Designing a nanobody against a tetratricopeptide repeat protein

The target is a tetratricopeptide repeat protein from Planctomycetaceae, or possibly one domain of it. The binding site spans several helices and adjoining loops, mixing hydrophobic, polar and charged side chains. All structures and outcomes here are model predictions, untested by experiment.

Target sequence: MAAEDQIYDEALKLKEAGDIEAAVAKWFEGIELNPNHAITHSALAVHLHRLGRKEEAVKHAKRVTEIEPNDAFSFTQLSVICQRCGLIPEAEEAMARAHMISGHRH

Starting nanobody: QVQLVESGGGLVQAGGSLRLSCVVSGSISSNVNYGWYRQAPGKQRELVAAILASGFLYYVDSVKGRFTISKDNAKKTVYLQMNSLKPEDTADYFCNLYLSGPRYLDVWGQGTQVTVSS

Backbone model:
């Protein structure tokens, strides 16, 4: 298990214990270690939004789509975060991208 | 080798309920995203619900309040509880597992048919 995966799991335990601020701080330690750790950016997007830090949440959700441009889930998450933050054109663009990726035949 | 097997589809009357299961075989990490997709005849495949490794939940608007995605890590199973079913929910339902990074995975099940009669 890579070190950033261990840090991610530690942050999850803090979140499950109800300490969202500590979980976020721990996830930031994880991206310092690996700036391309997609799941950590995904967790930061969710929990920063939960803490009212909307601009940061959108930034991390965008980062996930940059790391994983073929993951329809990354664009789905970006769409929802943008929508919750009132960024409607951005939300629509992200959802259209997610549909394009998921609609591609195998 | 990771495989997904869906079950729980069938024929049900409008207003009824079904629970779909997606059993994961093989070794997987905790950083996996799961989605339930559906495809009706003549339509594009659409994401119905997702549960991301981060805990993020997504539902398409047409199923909000009626469908619930969940997972049981001990059983390596992802569920879709479908309540208050409507004829427009009729489709093939597919489970998808996505893992990014050097251990990239994009695995689909073969699907389970849900038919909702009016």
């Amino acid at each position: 298990m890579a070190a950033e995966d261990q840090i991610y799991d530690e942050a999850l335990k803090l979140k499950e214990a109800g300490d969202i601020e500590a979980a976020v701080a721990k996830w930031f330690e994880g991206i310092e270690l690996n700036p391309n750790h997609a799941i950590t950016h995904s967790a930061l997007a969710v929990h920063l939004h939960r803490l009212g830090r909307k601009e940061e949440a959108v930034k991390h959700a965008k980062r996930v789509t940059e790391i994983e441009p073929n993951d329809a889930f990354s664009f789905t998450q970006l769409s929802v975060i943008c929508q919750r933050c009132g960024l409607i054109p951005e939300a629509e663009e992200a959802m259209a991208r997610a549909h394009m990726i998921s609609g591609h035949r195998h | 080798q990771v495989q997904l097997v869906e079950s729980g589809g069938g024929l049900v009357q409008a207003g009824g309920s079904l629970r779909l299961s997606c059993v994961v075989s093989g070794s997987i990490s905790s950083n996996v995203n799961y989605g339930w997709y559906r495809q009706a005849p003549g339509k594009q495949r659409e994401l119905v619900a997702a549960i991301l490794a981060s805990g993020f939940l997504y539902y398409v608007d047409s199923v909000k309040g009626r469908f619930t995605i969940s997972k049981d890590n001990a059983k390596k199973t992802v569920y879709l509880q479908m309540n208050s079913l409507k004829p427009e929910d009729t489709a093939d339902y597919f489970c998808n597992l996505y893992l990014s990074g050097p251990r990239y995975l994009d695995v689909w099940g073969q699907g389970t048919q849900v038919t909702v009669s009016s």

Numbering runs sequentially along each chain, without an antibody numbering scheme. Every mutation is in the binder, and each variant is compared with the parent sequence, the best design so far.

1. What does Ser30→Thr/Leu52→Ser/Tyr58→Phe do? Predicted binding is much weaker, with no reliable pose. In the parent, CDR1 Ser30 has no steady contact, while in CDR2 Leu52 rests on target Phe73 and Gln77, and Tyr58 on target Thr76, Val80 and Met95. Losing leucine's hydrophobic bulk is a plausible cause, but the mutations cannot be separated.

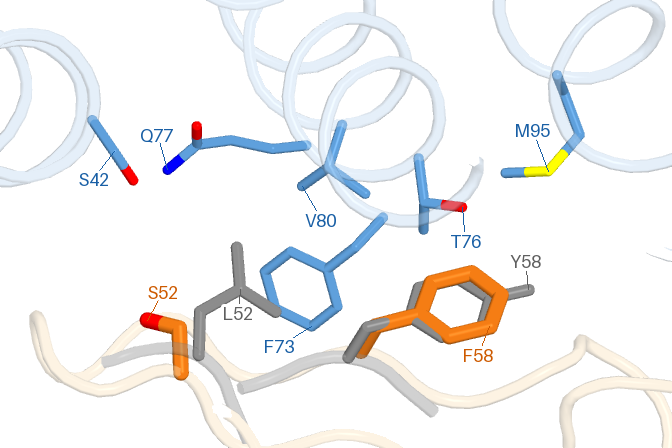
Leu52→Ser and Tyr58→Phe near target Phe73, Gln77, Val80 and Met95, with old side chains gray, new ones orange and target residues blue. The close-ups each come from a single predicted structure, whose polar contacts are dashed; the text goes by what most predictions agree on, which may be fewer bonds.

2. How does Ser100→Lys in CDR3 fare? Predicted binding is improved. Serine hydrogen-bonds to target Glu68; lysine lies against that residue and forms a salt bridge with target Asp71. A long, positive side chain probably suits this acidic loop. Lys100 is carried forward.

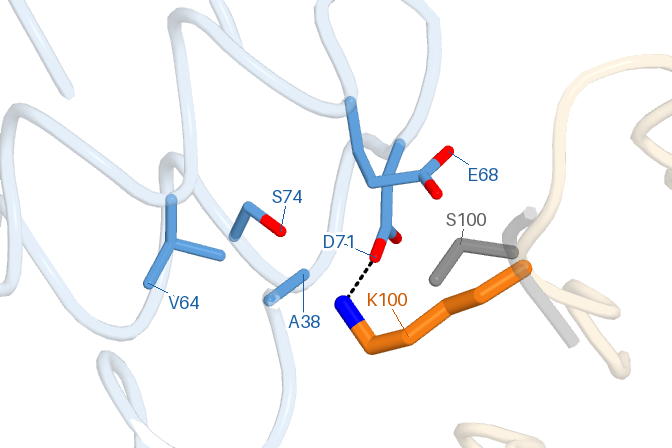
Ser100→Lys with target Glu68 and Asp71.

3. What follows from Gly35→Tyr in CDR1? The variant is predicted to bind far worse. Glycine only grazes target Phe73, and tyrosine yields no dependable model of the complex. There may be too little room for a second ring.

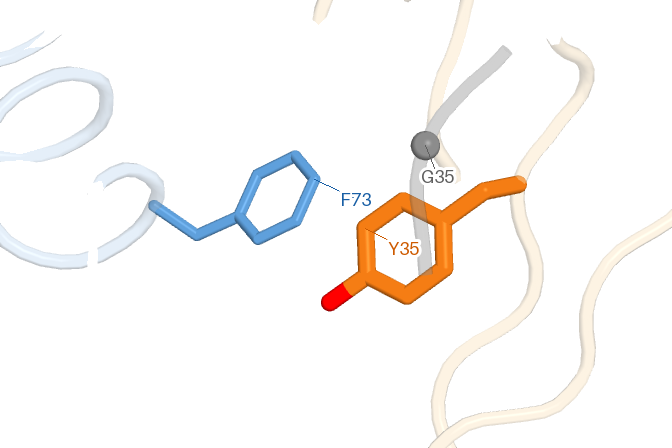
Gly35→Tyr beside target Phe73.

4. What about Asn31→Leu, also in CDR1? It underperforms badly in silico. Asparagine just brushes target Ile39, whereas leucine lies against Asp5, Tyr8 and Ile39. Elsewhere, binder Asn33 loses its hydrogen bond to target Asp71, and framework Tyr37 and Leu47 lose contacts with target Phe73 and Thr76, respectively. In this parent, those losses may outweigh the local gain.

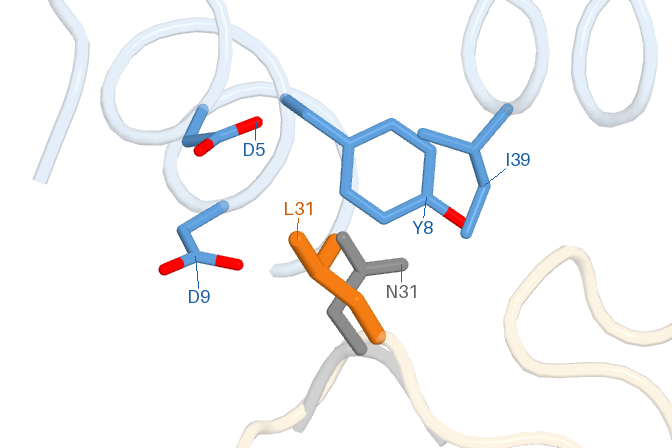
Asn31→Leu with target Asp5, Tyr8 and Ile39, the old binder laid onto the new pose.

5. What happens with Asn33→Phe/Gly101→Ser/Tyr104→Ile? The modelled interaction gets much weaker, and the binder's placement becomes uncertain. All three original residues meet the target's acidic loop: Asn33 hydrogen-bonds to Asp71, the Gly101 backbone bonds to Glu68, and Tyr104 leans on Asn70. Disturbing any of these could contribute.

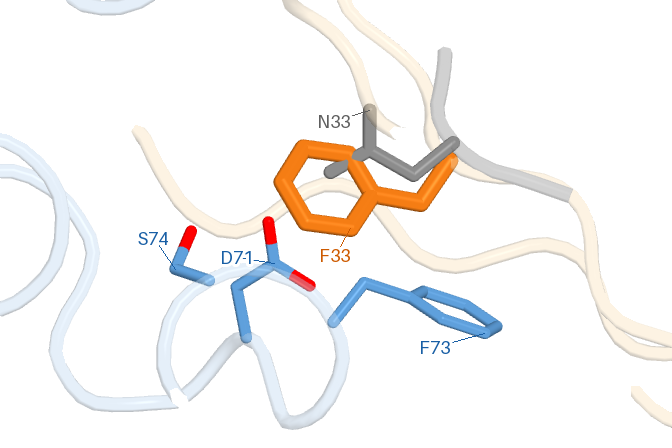
Asn33→Phe near target Asp71 and Phe73, the variant laid onto the earlier pose.

6. How does Tyr98→Arg in CDR3 compare? Predicted binding is sharply reduced. Tyrosine hydrogen-bonds to target Glu68 and covers Asn70, Asp71 and Phe73; arginine gives no convincing pose. Despite the nearby acids, positive charge apparently cannot replace the aromatic ring's fit.

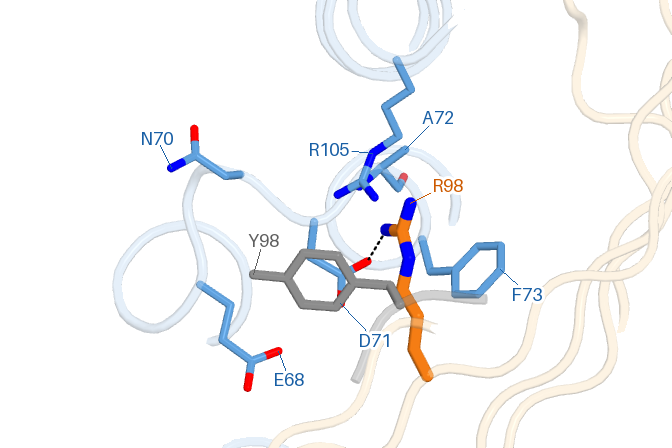
Tyr98→Arg with target Glu68, Asn70, Asp71 and Phe73.

7. What is the effect of Ser54→Gly in CDR2? Predicted binding is far weaker. Serine hydrogen-bonds to target Ser42 and touches Ala43, while glycine only skims Val46. The binder shifts, gaining a salt bridge from Lys100 to target Glu68 but losing contacts with target Asp71, Phe73 and Thr76. Removing the side chain may loosen the loop.

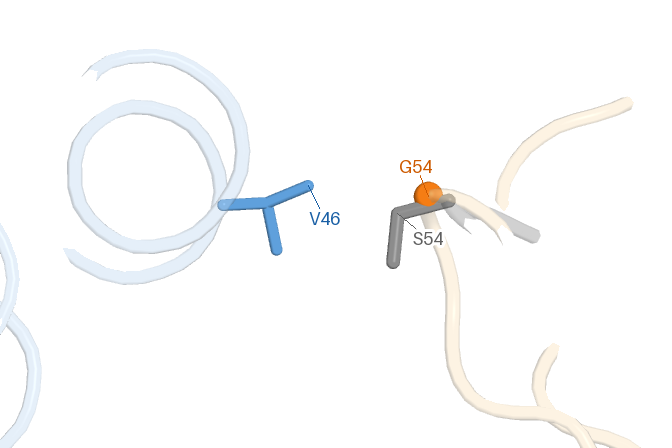
Ser54→Gly near target Val46, the old binder laid onto the new pose.

8. Where does Asn33→Asp in CDR1 lead? This variant outperforms the parent sequence in silico. Aspartate stays against target Phe73 but trades the hydrogen bond with target Asp71 for a close approach of like charges, so the local contacts do not explain the gain. It may come from binder Asn31, which now meets target Tyr8 and Ile39 and hydrogen-bonds to Asp9, although binder Ser54 lets go of target Ser42. Asp33 is kept.

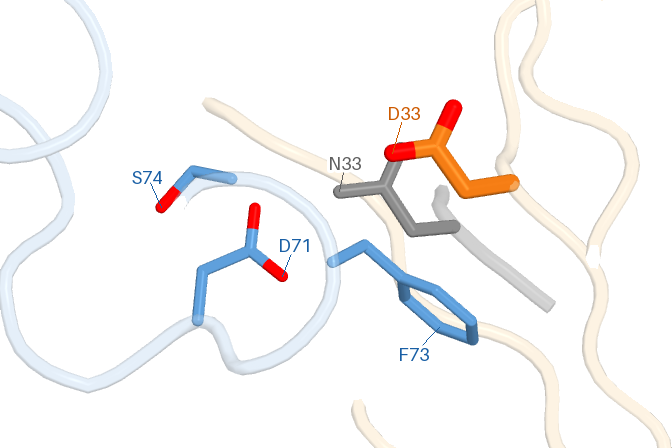
Asn33→Asp with target Asp71 and Phe73.

9. What comes of the neighbouring Tyr34→Ser? Predicted binding is essentially unchanged. Both residues make only glancing contact with target Phe73, suggesting that this ring adds little to the interface. The parent retains Tyr34.

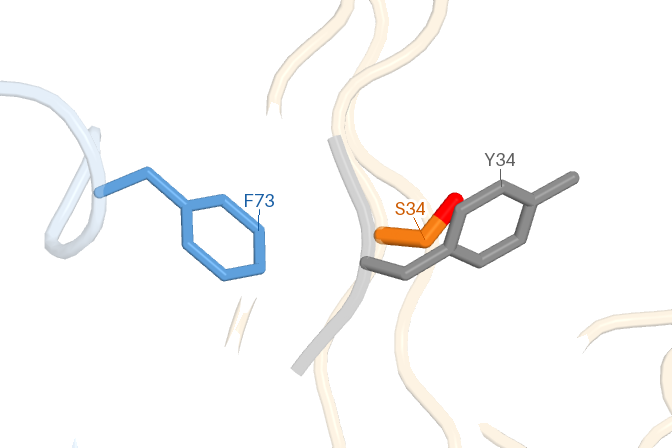
Tyr34→Ser near target Phe73.

10. How does Gly35→Tyr behave with Asp33 present? Again, predicted binding is greatly reduced. This time there is a pose, in which tyrosine presses on target Phe73, binder Asp33 leaves that ring, and binder Asn31 loses its bond to target Asp9. The added bulk seems to displace existing contacts.

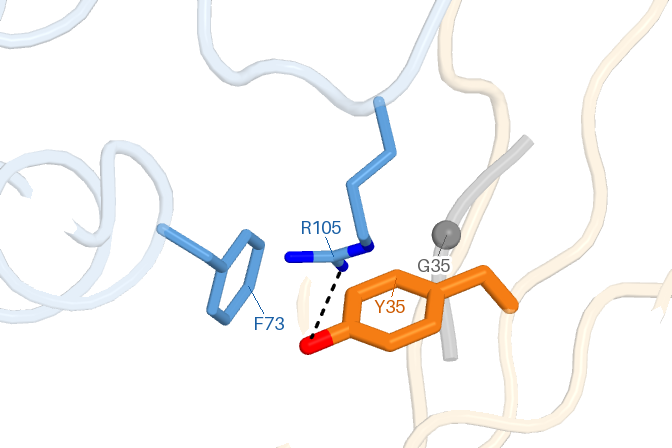
Gly35→Tyr with target Phe73 and Arg105.

11. What does Ser54→Arg bring? The modelled interaction gets far weaker, and no trustworthy pose emerges. Serine sits against target Ala43, with a backbone hydrogen bond to His47. Taken with the glycine result, this suggests a snug spot that needs a side chain, but a small one.

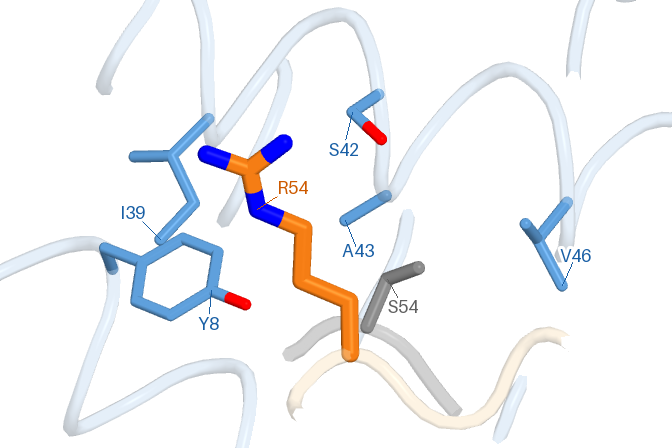
Ser54→Arg among target Tyr8, Ser42, Ala43 and Val46.

12. How does Ser30→Asn/Asn31→Leu/Leu99→Arg perform? It is predicted to bind better. Asn30 reaches target Leu12, where serine had no steady partner. Leu31 gives up the hydrogen bond to target Asp9 but adds Asp5 to its contacts with Tyr8 and Ile39. Position 99 in CDR3 has no lasting contact before or after, while binder Tyr104 takes over from Tyr98 in bonding to target Glu68. No single mutation can take the credit, and the contrast with variant 4 suggests that leucine's value depends on its neighbours. All three are carried forward.

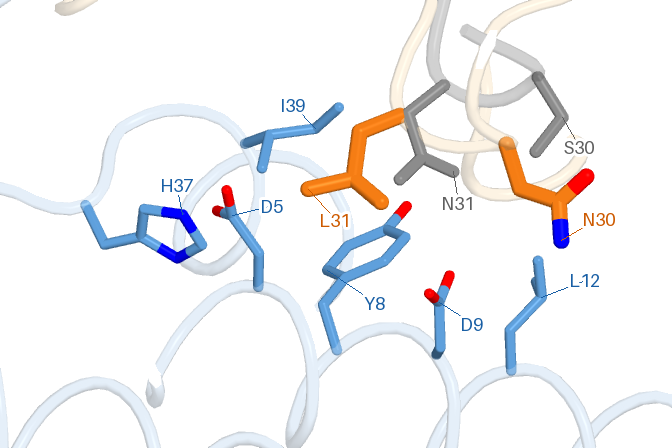
Ser30→Asn and Asn31→Leu with target Asp5, Tyr8, Leu12 and Ile39.

13. What results from Lys100→Asn? Predicted binding is much weaker, with no well-defined pose. In this parent, lysine runs along target Ala38, Ile39, Val64 and Glu68 and pairs with Asp71. Short, neutral asparagine presumably supplies neither the reach nor the charge.

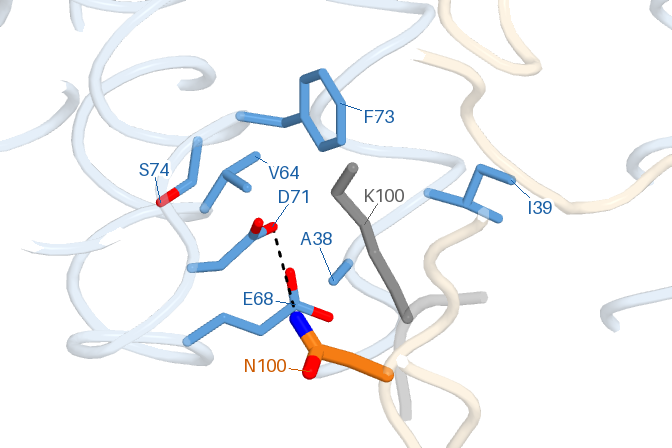
Lys100→Asn with target Ala38, Ile39, Val64, Glu68 and Asp71.

14. And Tyr58→Glu in CDR2? It underperforms by a wide margin in silico. Tyrosine covers target Thr76, Val80 and Met95, but glutamate keeps only Thr76. Binder Leu52 also parts from target Gln77, and binder Asp33 from target Phe73. A carboxylate is probably a poor match for this largely hydrophobic patch.

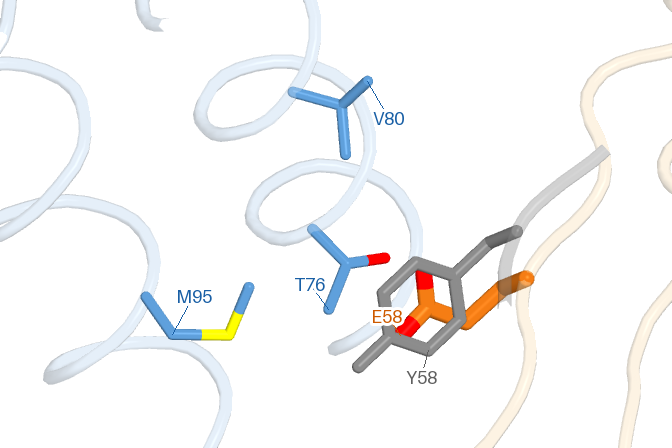
Tyr58→Glu with target Thr76, Val80 and Met95.

15. What does Leu31→Tyr/Tyr34→Ala/Gly35→Gln do to CDR1? The variant is predicted to bind much worse. Tyr31 keeps leucine's partners and adds hydrogen bonds to target Asp9 and the Asp5 backbone. Ala34 loses a faint contact with target Phe73, while Gln35 moves against that ring and binder Asp33 comes off it. This resembles variant 10 and points to crowding at position 35, though the other mutations may contribute.

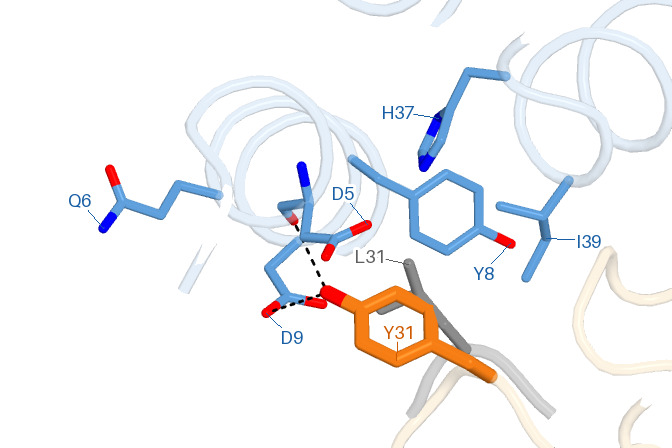
Leu31→Tyr with target Asp5, Tyr8, Asp9 and Ile39.

16. How does Gly101→Tyr in CDR3 turn out? Predicted binding is heavily reduced, and the complex cannot be modelled with confidence. Glycine's backbone hydrogen-bonds to target Glu68, an arrangement that may require a loop shape or close approach that a larger residue prevents.

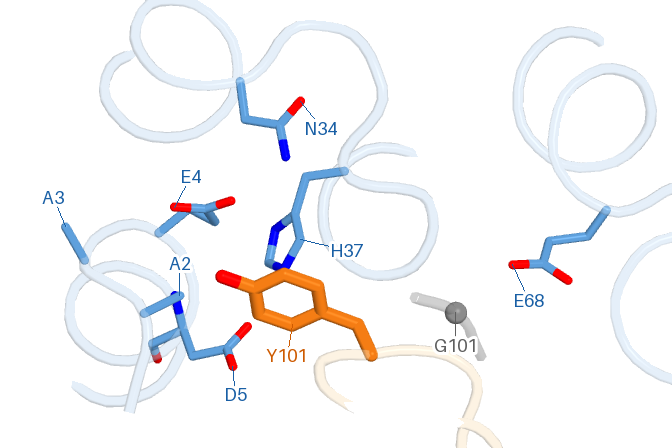
Gly101→Tyr near target Asp5, His37 and Glu68, the variant laid onto the earlier pose.

17. What happens with Asn30→Asp/Gly55→Asp/Gly101→Leu? The modelled interaction gets much weaker. In CDR2, Asp55 turns a slight contact with target Lys15 into a salt bridge. However, Asp30 loses target Leu12, Leu101 loses the backbone bond to target Glu68, and binder Ser54 loses its bonds to target Tyr8 and His47. These losses seem to dominate, though their individual shares are unknown.

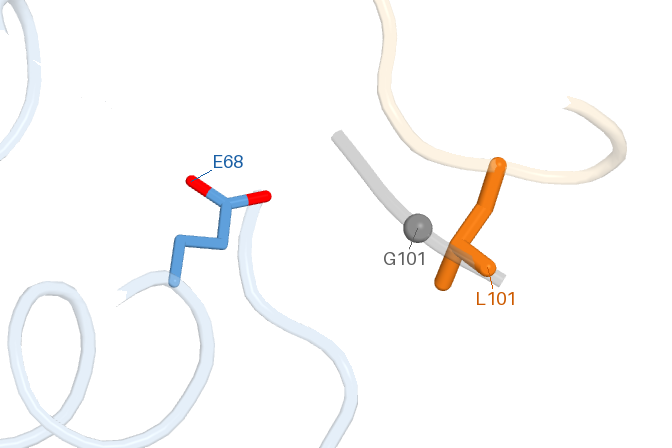
Gly101→Leu near target Glu68.

The best design is variant 12, which carries Ser30→Asn/Asn31→Leu/Asn33→Asp/Leu99→Arg/Ser100→Lys. It is predicted to bind far better than the starting nanobody, with a confidently modelled interface.

Final sequence: QVQLVESGGGLVQAGGSLRLSCVVSGSISNLVDYGWYRQAPGKQRELVAAILASGFLYYVDSVKGRFTISKDNAKKTVYLQMNSLKPEDTADYFCNLYRKGPRYLDVWGQGTQVTVSS

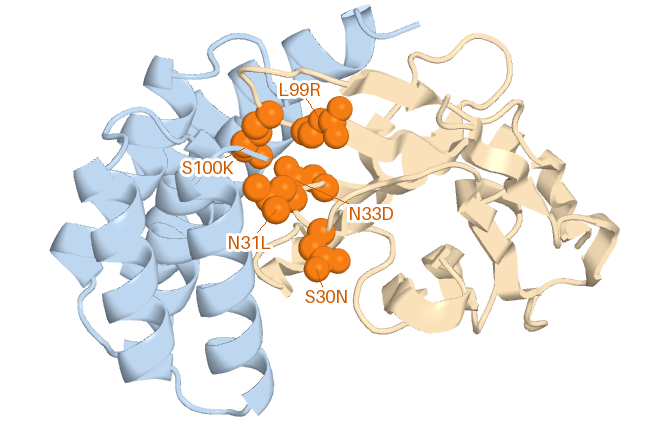
The final complex, with the target pale blue, the binder pale orange and side chains that differ from the start as orange spheres.

What does this target want from a binder? The predictions favor hydrophobic and aromatic cover for its central helix: binder Leu47, Ala50, Leu52 and Tyr98 around target Phe73, and binder Phe56 and Tyr58 over target Val80. At the target's Glu68–Asp71 loop, they favor a long, positive side chain at binder position 100, with glycine at 101. Aspartate is preferred to asparagine at 33, despite the nearby like charge. Binder Leu31 suits target Tyr8 and Ile39 only in the background that includes Asn30, Asp33 and Arg99. Binder Tyr37, Asn96, Asp106 and Trp108 also surround target Arg105, although no variant probes them.

The predictions argue against bulk at binder positions 35 and 101, glycine or arginine in place of Ser54, and charged replacements for Tyr58 or Tyr98. They also caution against gaining a new contact at the cost of several established ones.